Tuning a minibinder against RNA 2',3'-cyclic phosphodiesterase

The target is RNA 2',3'-cyclic phosphodiesterase from Bacillaceae.

Target sequence: MTGQQTHYFYALELPGETKEMLKGTIHRLQGEFPFKTWVHPQDLHITLAFLGDAPEAKIQAANELIDAALNKTTTFKMEIDQLGIFGRKDSPRIFWAGLEKSNELNAVRNAVFTACEASGFTLETRPFSPHITIARKWVGEEAFKADLLEAMNPFKEELIFHAERVVLYKTHLGKSPKYEPITLFPLASRT

Starting binder sequence: QPKTKKETLEEDLEILEMIMDAYGIPEEDTEGSGVATSSNFEEFIGWSDEDYDKLYAKLEKELAQ

Backbone model:
Amino acid sequence: MTGQQTHYFYALELPGETKEMLKGTIHRLQGEFPFKTWVHPQDLHITLAFLGDAPEAKIQAANELIDAALNKTTTFKMEIDQLGIFGRKDSPRIFWAGLEKSNELNAVRNAVFTACEASGFTLETRPFSPHITIARKWVGEEAFKADLLEAMNPFKEELIFHAERVVLYKTHLGKSPKYEPITLFPLASRT
Amino acid sequence: QPKTKKETLEEDLEILEMIMDAYGIPEEDTEGSGVATSSNFEEFIGWSDEDYDKLYAKLEKELAQ
Repeated sequence: MTGQQTHYFYALELPGETKEMLKGTIHRLQGEFPFKTWVHPQDLHITLAFLGDAPEAKIQAANELIDAALNKTTTFKMEIDQLGIFGRKDSPRIFWAGLEKSNELNAVRNAVFTACEASGFTLETRPFSPHITIARKWVGEEAFKADLLEAMNPFKEELIFHAERVVLYKTHLGKSPKYEPITLFPLASRT
Repeated sequence: QPKTKKETLEEDLEILEMIMDAYGIPEEDTEGSGVATSSNFEEFIGWSDEDYDKLYAKLEKELAQ
């Protein structure tokens, strides 16, 4: 078997305008932070549930449950307000743009997560840490210094956007941009 | 067309980066589930940052050869 590994995940989509604003911010950050890889602007997202290599039947079942669960969920405000890292403090693995706490986002994530479990997926149970990954793997000659996160934070004036869609993404290894939207779950307009 | 060894290693690194992103561990304490299942990605549930870093370094070393 060729081991073709097609990976799927559900994410909150960032609006195109937000991706364009982040593109400019990322370009400036690249001059200051030596990370090995930087995320293509079209690939920016907030992961809600990572499925990995997933059977089509389980995905279809999860899609039906997610569609039903999000049917009456309205759009809501999101604020990007910080930089952060995951991994070792002196050599971080993930560099991200962070979000102000959102009960609405947590509720959407819980709906997606629960639907995936009900469809037979076994998922990571660590607490949800919403973030927008912008770069990966520190390669600077000197140790990363956490003071730079606040000093170089481009989001002191928060970047505001509205959450409008959950998306099922399919990955395409070796491509950039890598993520293909397969199924869209629009949130309801506020009336 | 069959993939070269280099292409296979590059794809494995890319997959691992996606998993590390999806399962990133915050600075504060978290609890993972070490659920043993049949899927490749279920074997990463409950891994620490150190486990991911070790695998990442191994794959990078193999790619460099």

All structures and binding outcomes here are computed predictions, and none has been measured in an experiment.

What does M18→T + M20→E, in the binder's first helix, do to the starting design? Predicted binding stays about the same, so the start remains the running best. The start has no reliable placement on the target, which leaves no old contacts to compare. In the variant, T18 rests against target H7 and F50, while E20 lies against target R93 and I94 and forms a salt bridge with the arginine. Plausible as they look, these contacts bring no net gain.

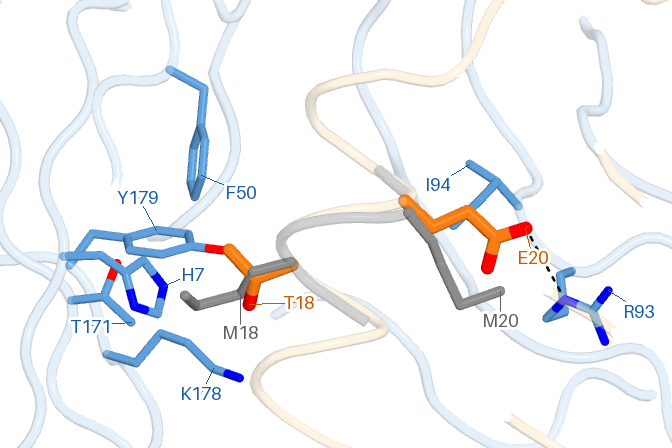
M18→T + M20→E near target H7, F50, R93 and I94, with old side chains in gray, new ones in orange and target residues in blue. Only one of the repeated predictions is pictured each time, with dashes for its possible hydrogen bonds; only those that persist from model to model count as bonds in the text.

How does the binder fare with the loop changes E27→D + G32→A? The predicted effect is neutral. One change shortens an acidic side chain and the other restricts a flexible backbone, but the binder still finds no definite position.

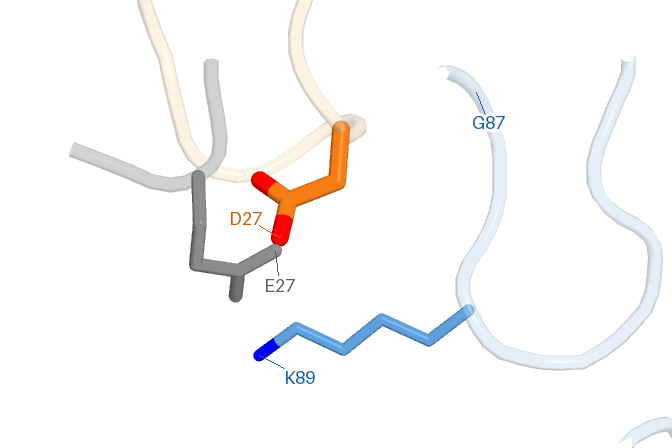
E27→D near target G87 and K89, with the old binder laid onto the new pose.

What about V35→N, further along the binder's loop? It is predicted to bind about as tightly as the running best. The polar amide that replaces the branched, nonpolar valine makes no lasting contact with the target, which may be why it matters little.

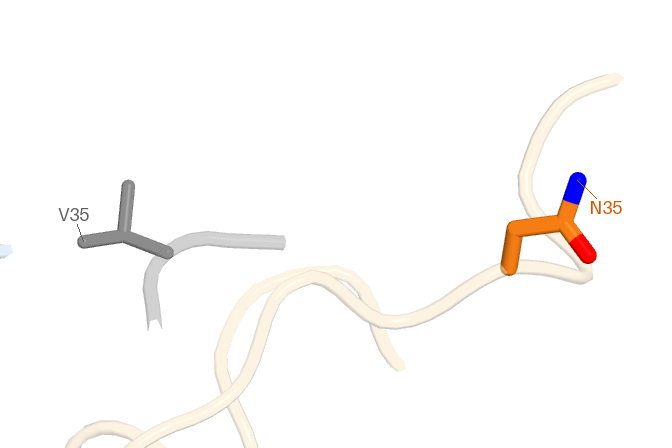
V35→N, with the old binder laid onto the new pose and no target residue near enough to draw.

What happens with M20→D + G24→W, in the first helix and just beyond it? The complex is predicted to be about as stable as before. Binder D20 forms a salt bridge with target R93, and W24 lays its large ring against target F86 and G87. Both acids tried at position 20 thus reach the same arginine without an overall benefit, although neither is tested alone.

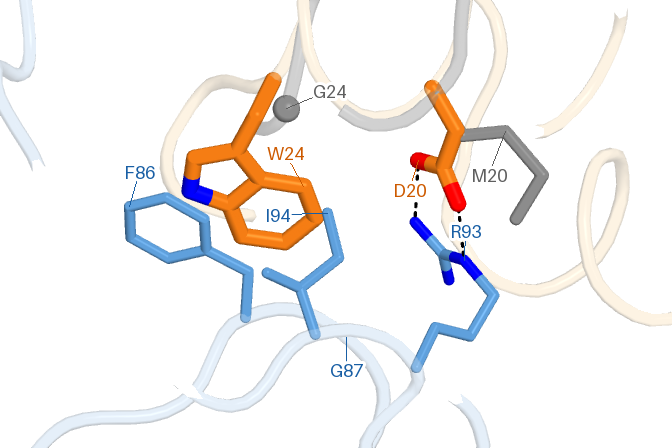
M20→D + G24→W beside target F86, G87, R93 and I94.

Does S39→M in the binder's loop make a difference? Predicted binding hardly moves. Methionine offers more nonpolar surface than serine, but the binder's placement stays uncertain, so no partner can be assigned to it.

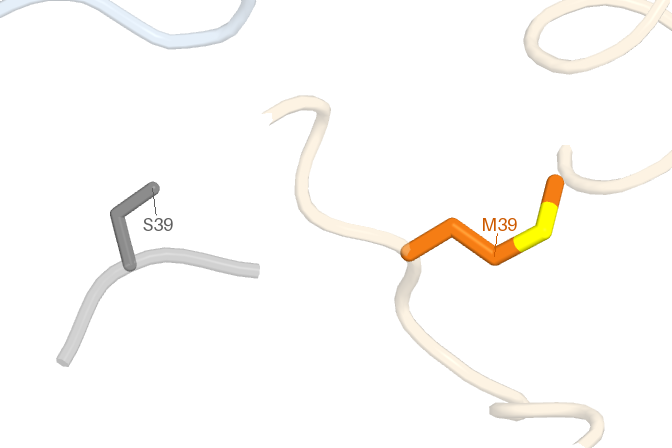
S39→M, with the old binder superposed on the new pose and no target residue within drawing range.

What does D53→E do in the second helix? Its predicted effect is negligible. The longer side chain keeps the negative charge, touches target R88 and forms a salt bridge with target R93. An acid suits these basic neighbours, yet the extra reach gives no evident advantage, and the running best keeps D53.

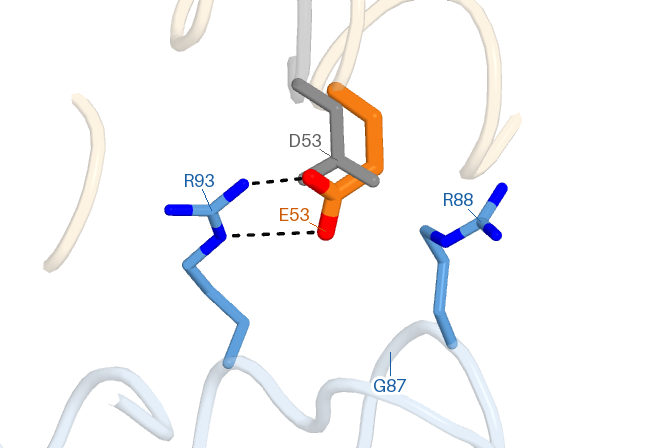
D53→E with target G87, R88 and R93.

How does I25→L, early in the binder's loop, compare? The two designs are predicted to bind about equally well. Leucine has the same size as isoleucine with different branching, and it only grazes target F86, R93 and R126, probably too lightly to anchor the loop.

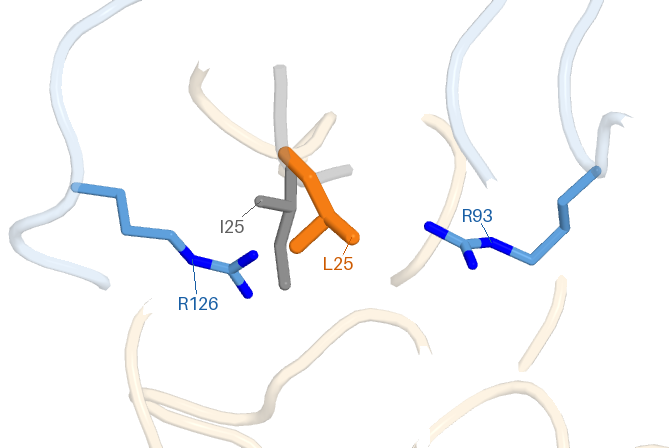
I25→L near target R93 and R126.

What follows from D21→H + F41→T, one in the first helix and one in the loop? The pair is predicted to destabilize the complex and is set aside. The binder gives up a negative charge and a large aromatic ring, and either loss could matter. Neither design has a dependable placement, so contacts cannot explain the drop.

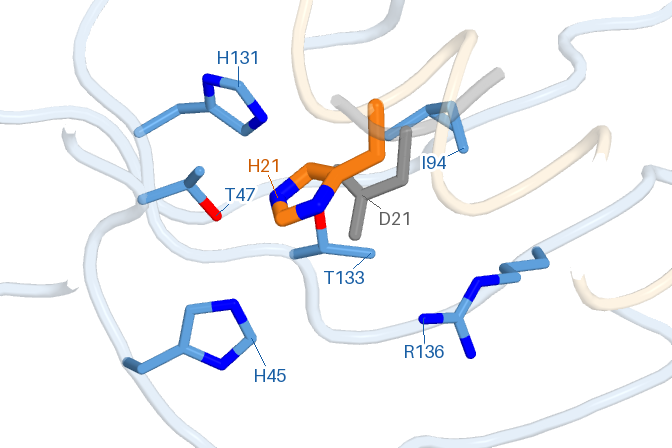
D21→H among target I94, H131, T133 and R136.

Does Y23→N, at the end of the first helix, shift the balance? The predicted effect is about nil. A small amide replaces an aromatic ring, but with the binder's position unresolved in both designs, this round says little about what the ring can do.

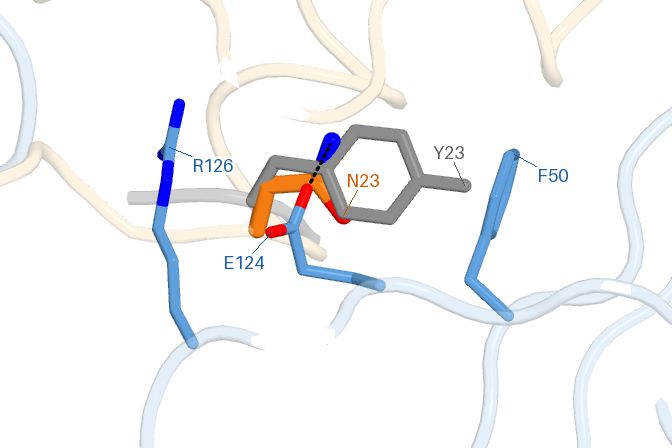
Y23→N near target F50, E124 and R126.

And what of E17→L in the same helix? Predicted stability is essentially unchanged. Trading an acid for a helix-friendly nonpolar residue does not settle the binder on the target, and the starting design is still the running best.

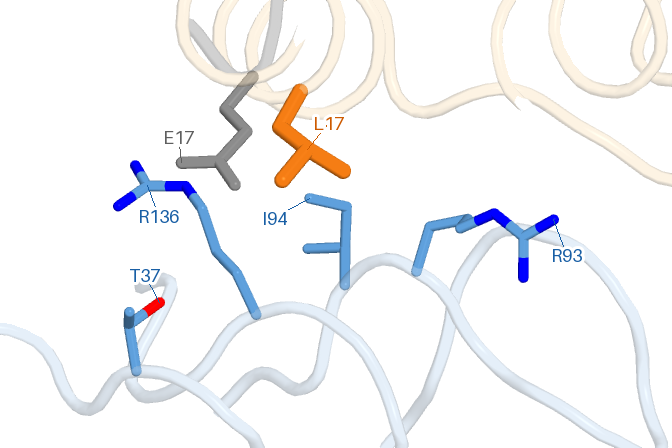
E17→L near target T37, R93, I94 and R136.

What comes of D49→L in the second helix? This variant is predicted to bind more tightly and becomes the running best. Where the start had no clear placement, L49 now nestles against target G87 and R88. Glycine leaves its backbone exposed and arginine has a nonpolar stem, so leucine may cover this surface without the cost of stripping water from an aspartate.

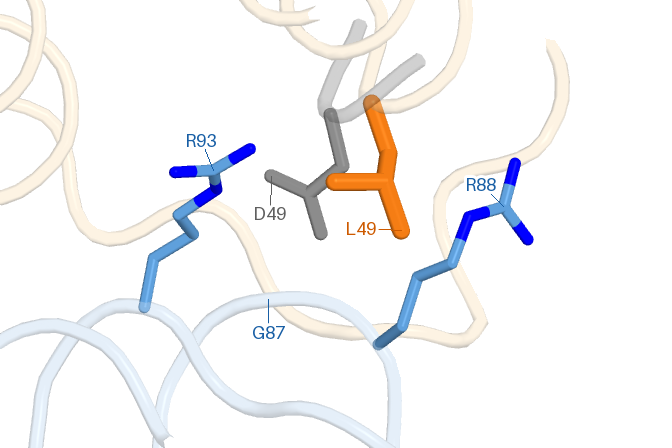
D49→L beside target G87, R88 and R93.

With L49 in place, what does the loop change E27→K do? The predicted effect is negative, so E27 stays. The glutamate lies against target R88 and K89 and hydrogen bonds to the K89 backbone, whereas the lysine holds no steady contact, plausibly because these basic residues repel it. The binder also shifts. Its P26 gains contact with target R126, but its I25 loses both a backbone hydrogen bond with target G87 and contact with R126, and its D29 loses a salt bridge to that same arginine. Reversing one charge can disturb a whole stretch of loop.

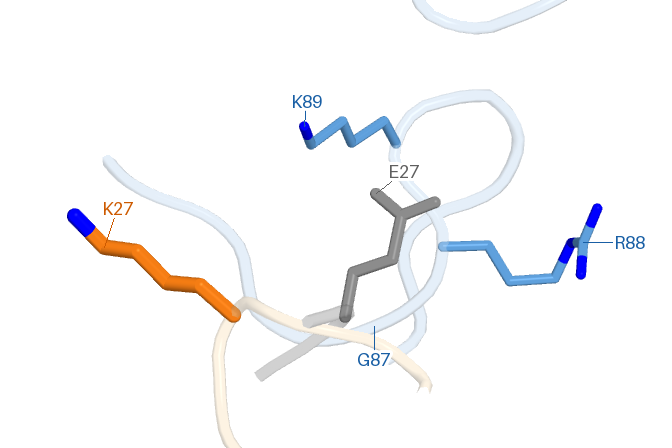
E27→K beside target G87, R88 and K89.

How does Y56→F in the second helix turn out? It is predicted to stabilize the complex, and it joins L49 in the running best. Both rings lie against target R93, whose flat, positively charged end is a good partner for an aromatic face. The contacts therefore do not explain the gain, though the tyrosine hydroxyl may be a polar group with nothing useful to do here.

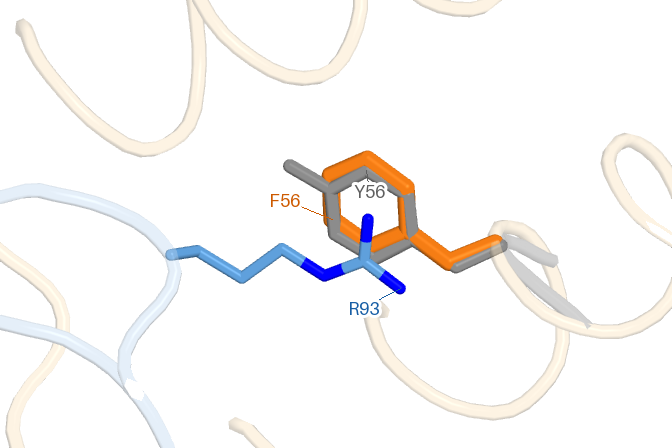
Y56→F next to target R93.

What is the effect of D12→V + D53→A, one in each helix? The variant is predicted to bind far more weakly and is dropped. In the running best, D12 touches target M1, while D53 lies against target R88 and forms a salt bridge with it. After the changes, the binder no longer has a reliable placement. The lost salt bridge is a tempting explanation, but this round cannot separate the two changes.

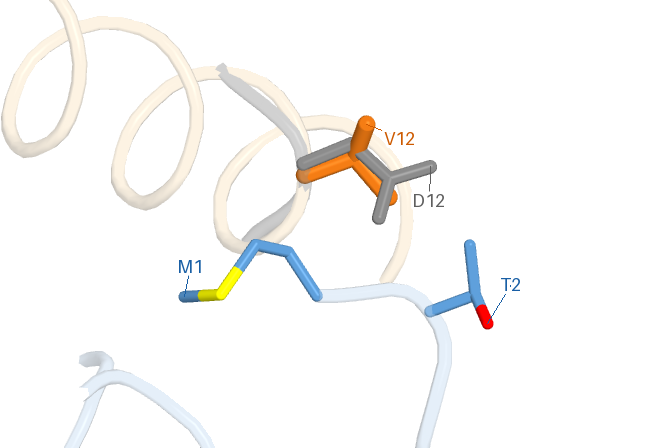
D12→V near target M1 and T2.

Does E11→D in the first helix matter? Predicted binding is much the same, and E11 is retained. The glutamate rests on target L173, which the shorter aspartate only brushes, suggesting that this contact contributes little.

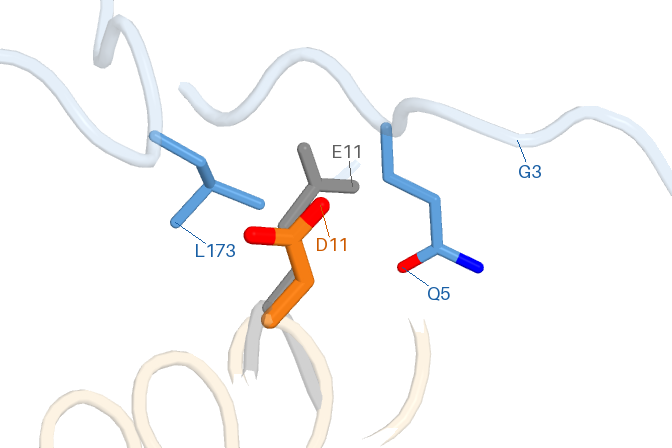
E11→D near target G3, Q5 and L173.

What do the loop changes P26→T + F41→P bring? The predicted effect is strongly positive, and both enter the running best. Binder P26 only skims target G87, whereas T26 sits against target F86. Binder P41 keeps the phenylalanine's contacts with target F50, L51 and G52 and adds target H7.

Elsewhere, the backbones of binder Y23 and S39 gain hydrogen bonds to target R126 and H7, respectively. In exchange, binder M18 leaves target H7, and backbone hydrogen bonds from binder D21 to target H131 and from binder G46 to target E124 disappear. Proline restricts the backbone, so removing one and adding another may let the loop adopt a better-fitting shape. Neither change can take the credit alone.

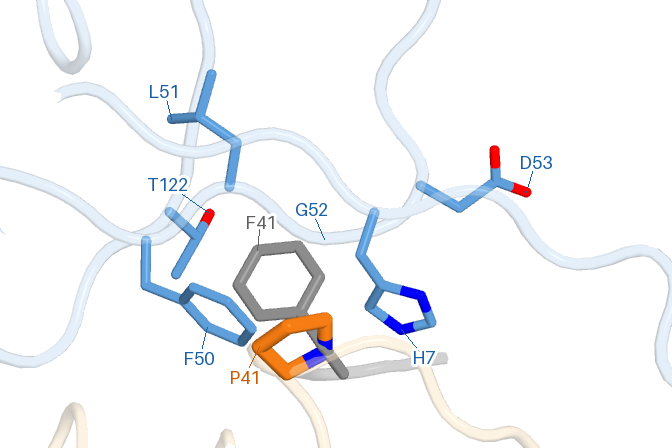
F41→P against target H7, F50, L51 and G52.

How does E11→D behave alongside this altered loop? Once again the predicted effect is neutral, and E11 stays. This time both acids rest against target L173, so the position appears to tolerate either length.

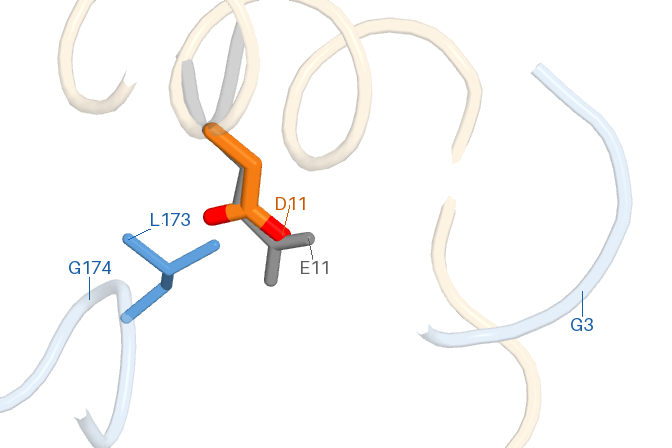
E11→D near target G3, L173 and G174.

What about its neighbour in the helix, with D12→Q? Predicted stability holds about level, and the running best keeps D12. The glutamine gives up the contact with target M1 and finds no steady replacement. That contact and the charge thus seem dispensable, which hints that the large loss with D12→V + D53→A comes from position 53, although a penalty specific to valine remains possible.

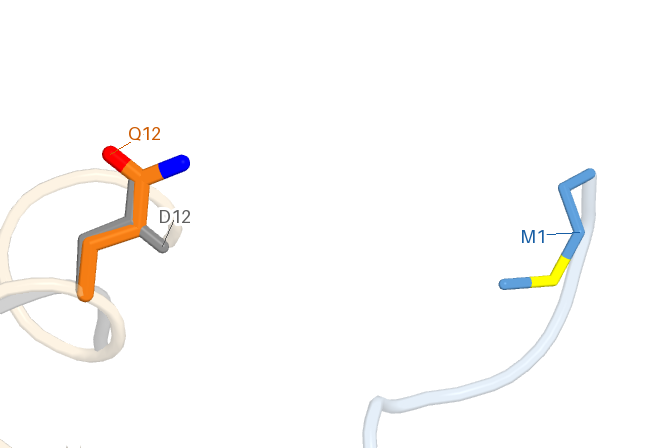
D12→Q near target M1.

The best design overall carries P26→T + F41→P + D49→L + Y56→F. It is predicted to bind far more tightly than the start, and its interface is modelled with confidence.

Final binder sequence: QPKTKKETLEEDLEILEMIMDAYGITEEDTEGSGVATSSNPEEFIGWSLEDYDKLFAKLEKELAQ

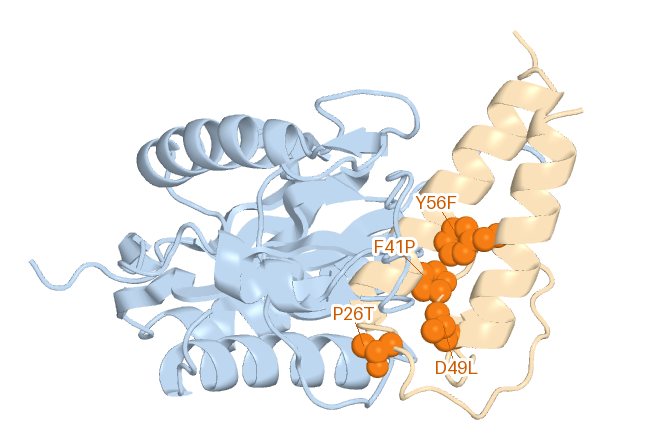
The whole final complex, with the target in pale blue, the binder in pale orange and the side chains that differ from the start as orange spheres.

What, then, does this target want from a binder? Along its basic stretch from G87 to R93, the predictions favor nonpolar side chains with acids beside them. The clearest evidence is for binder L49 against target G87 and R88, binder F56 rather than tyrosine against target R93, and binder E27 beside target R88 and K89. Modelled salt bridges also join binder D53 to target R88, binder E17 and E60 to target R93, and binder D29 to target R126.

In the binder's loop, the predictions favor T26 and P41 as a pair, with threonine on target F86 and the compact proline ring on target H7, F50, L51 and G52. The first helix adds nonpolar I15, M18 and A22 around target H7 and F50. Its D21 bonds with target H131, T133 and R136, and its E14 pairs with target K178, though no round isolates these contributions.

The predictions argue against lysine at binder position 27 and against the pairs D21→H + F41→T and D12→V + D53→A, so keeping acids at 21, 27 and 53 is the cautious choice. Binder positions 11 and 12 appear more forgiving, at least toward modest polar replacements.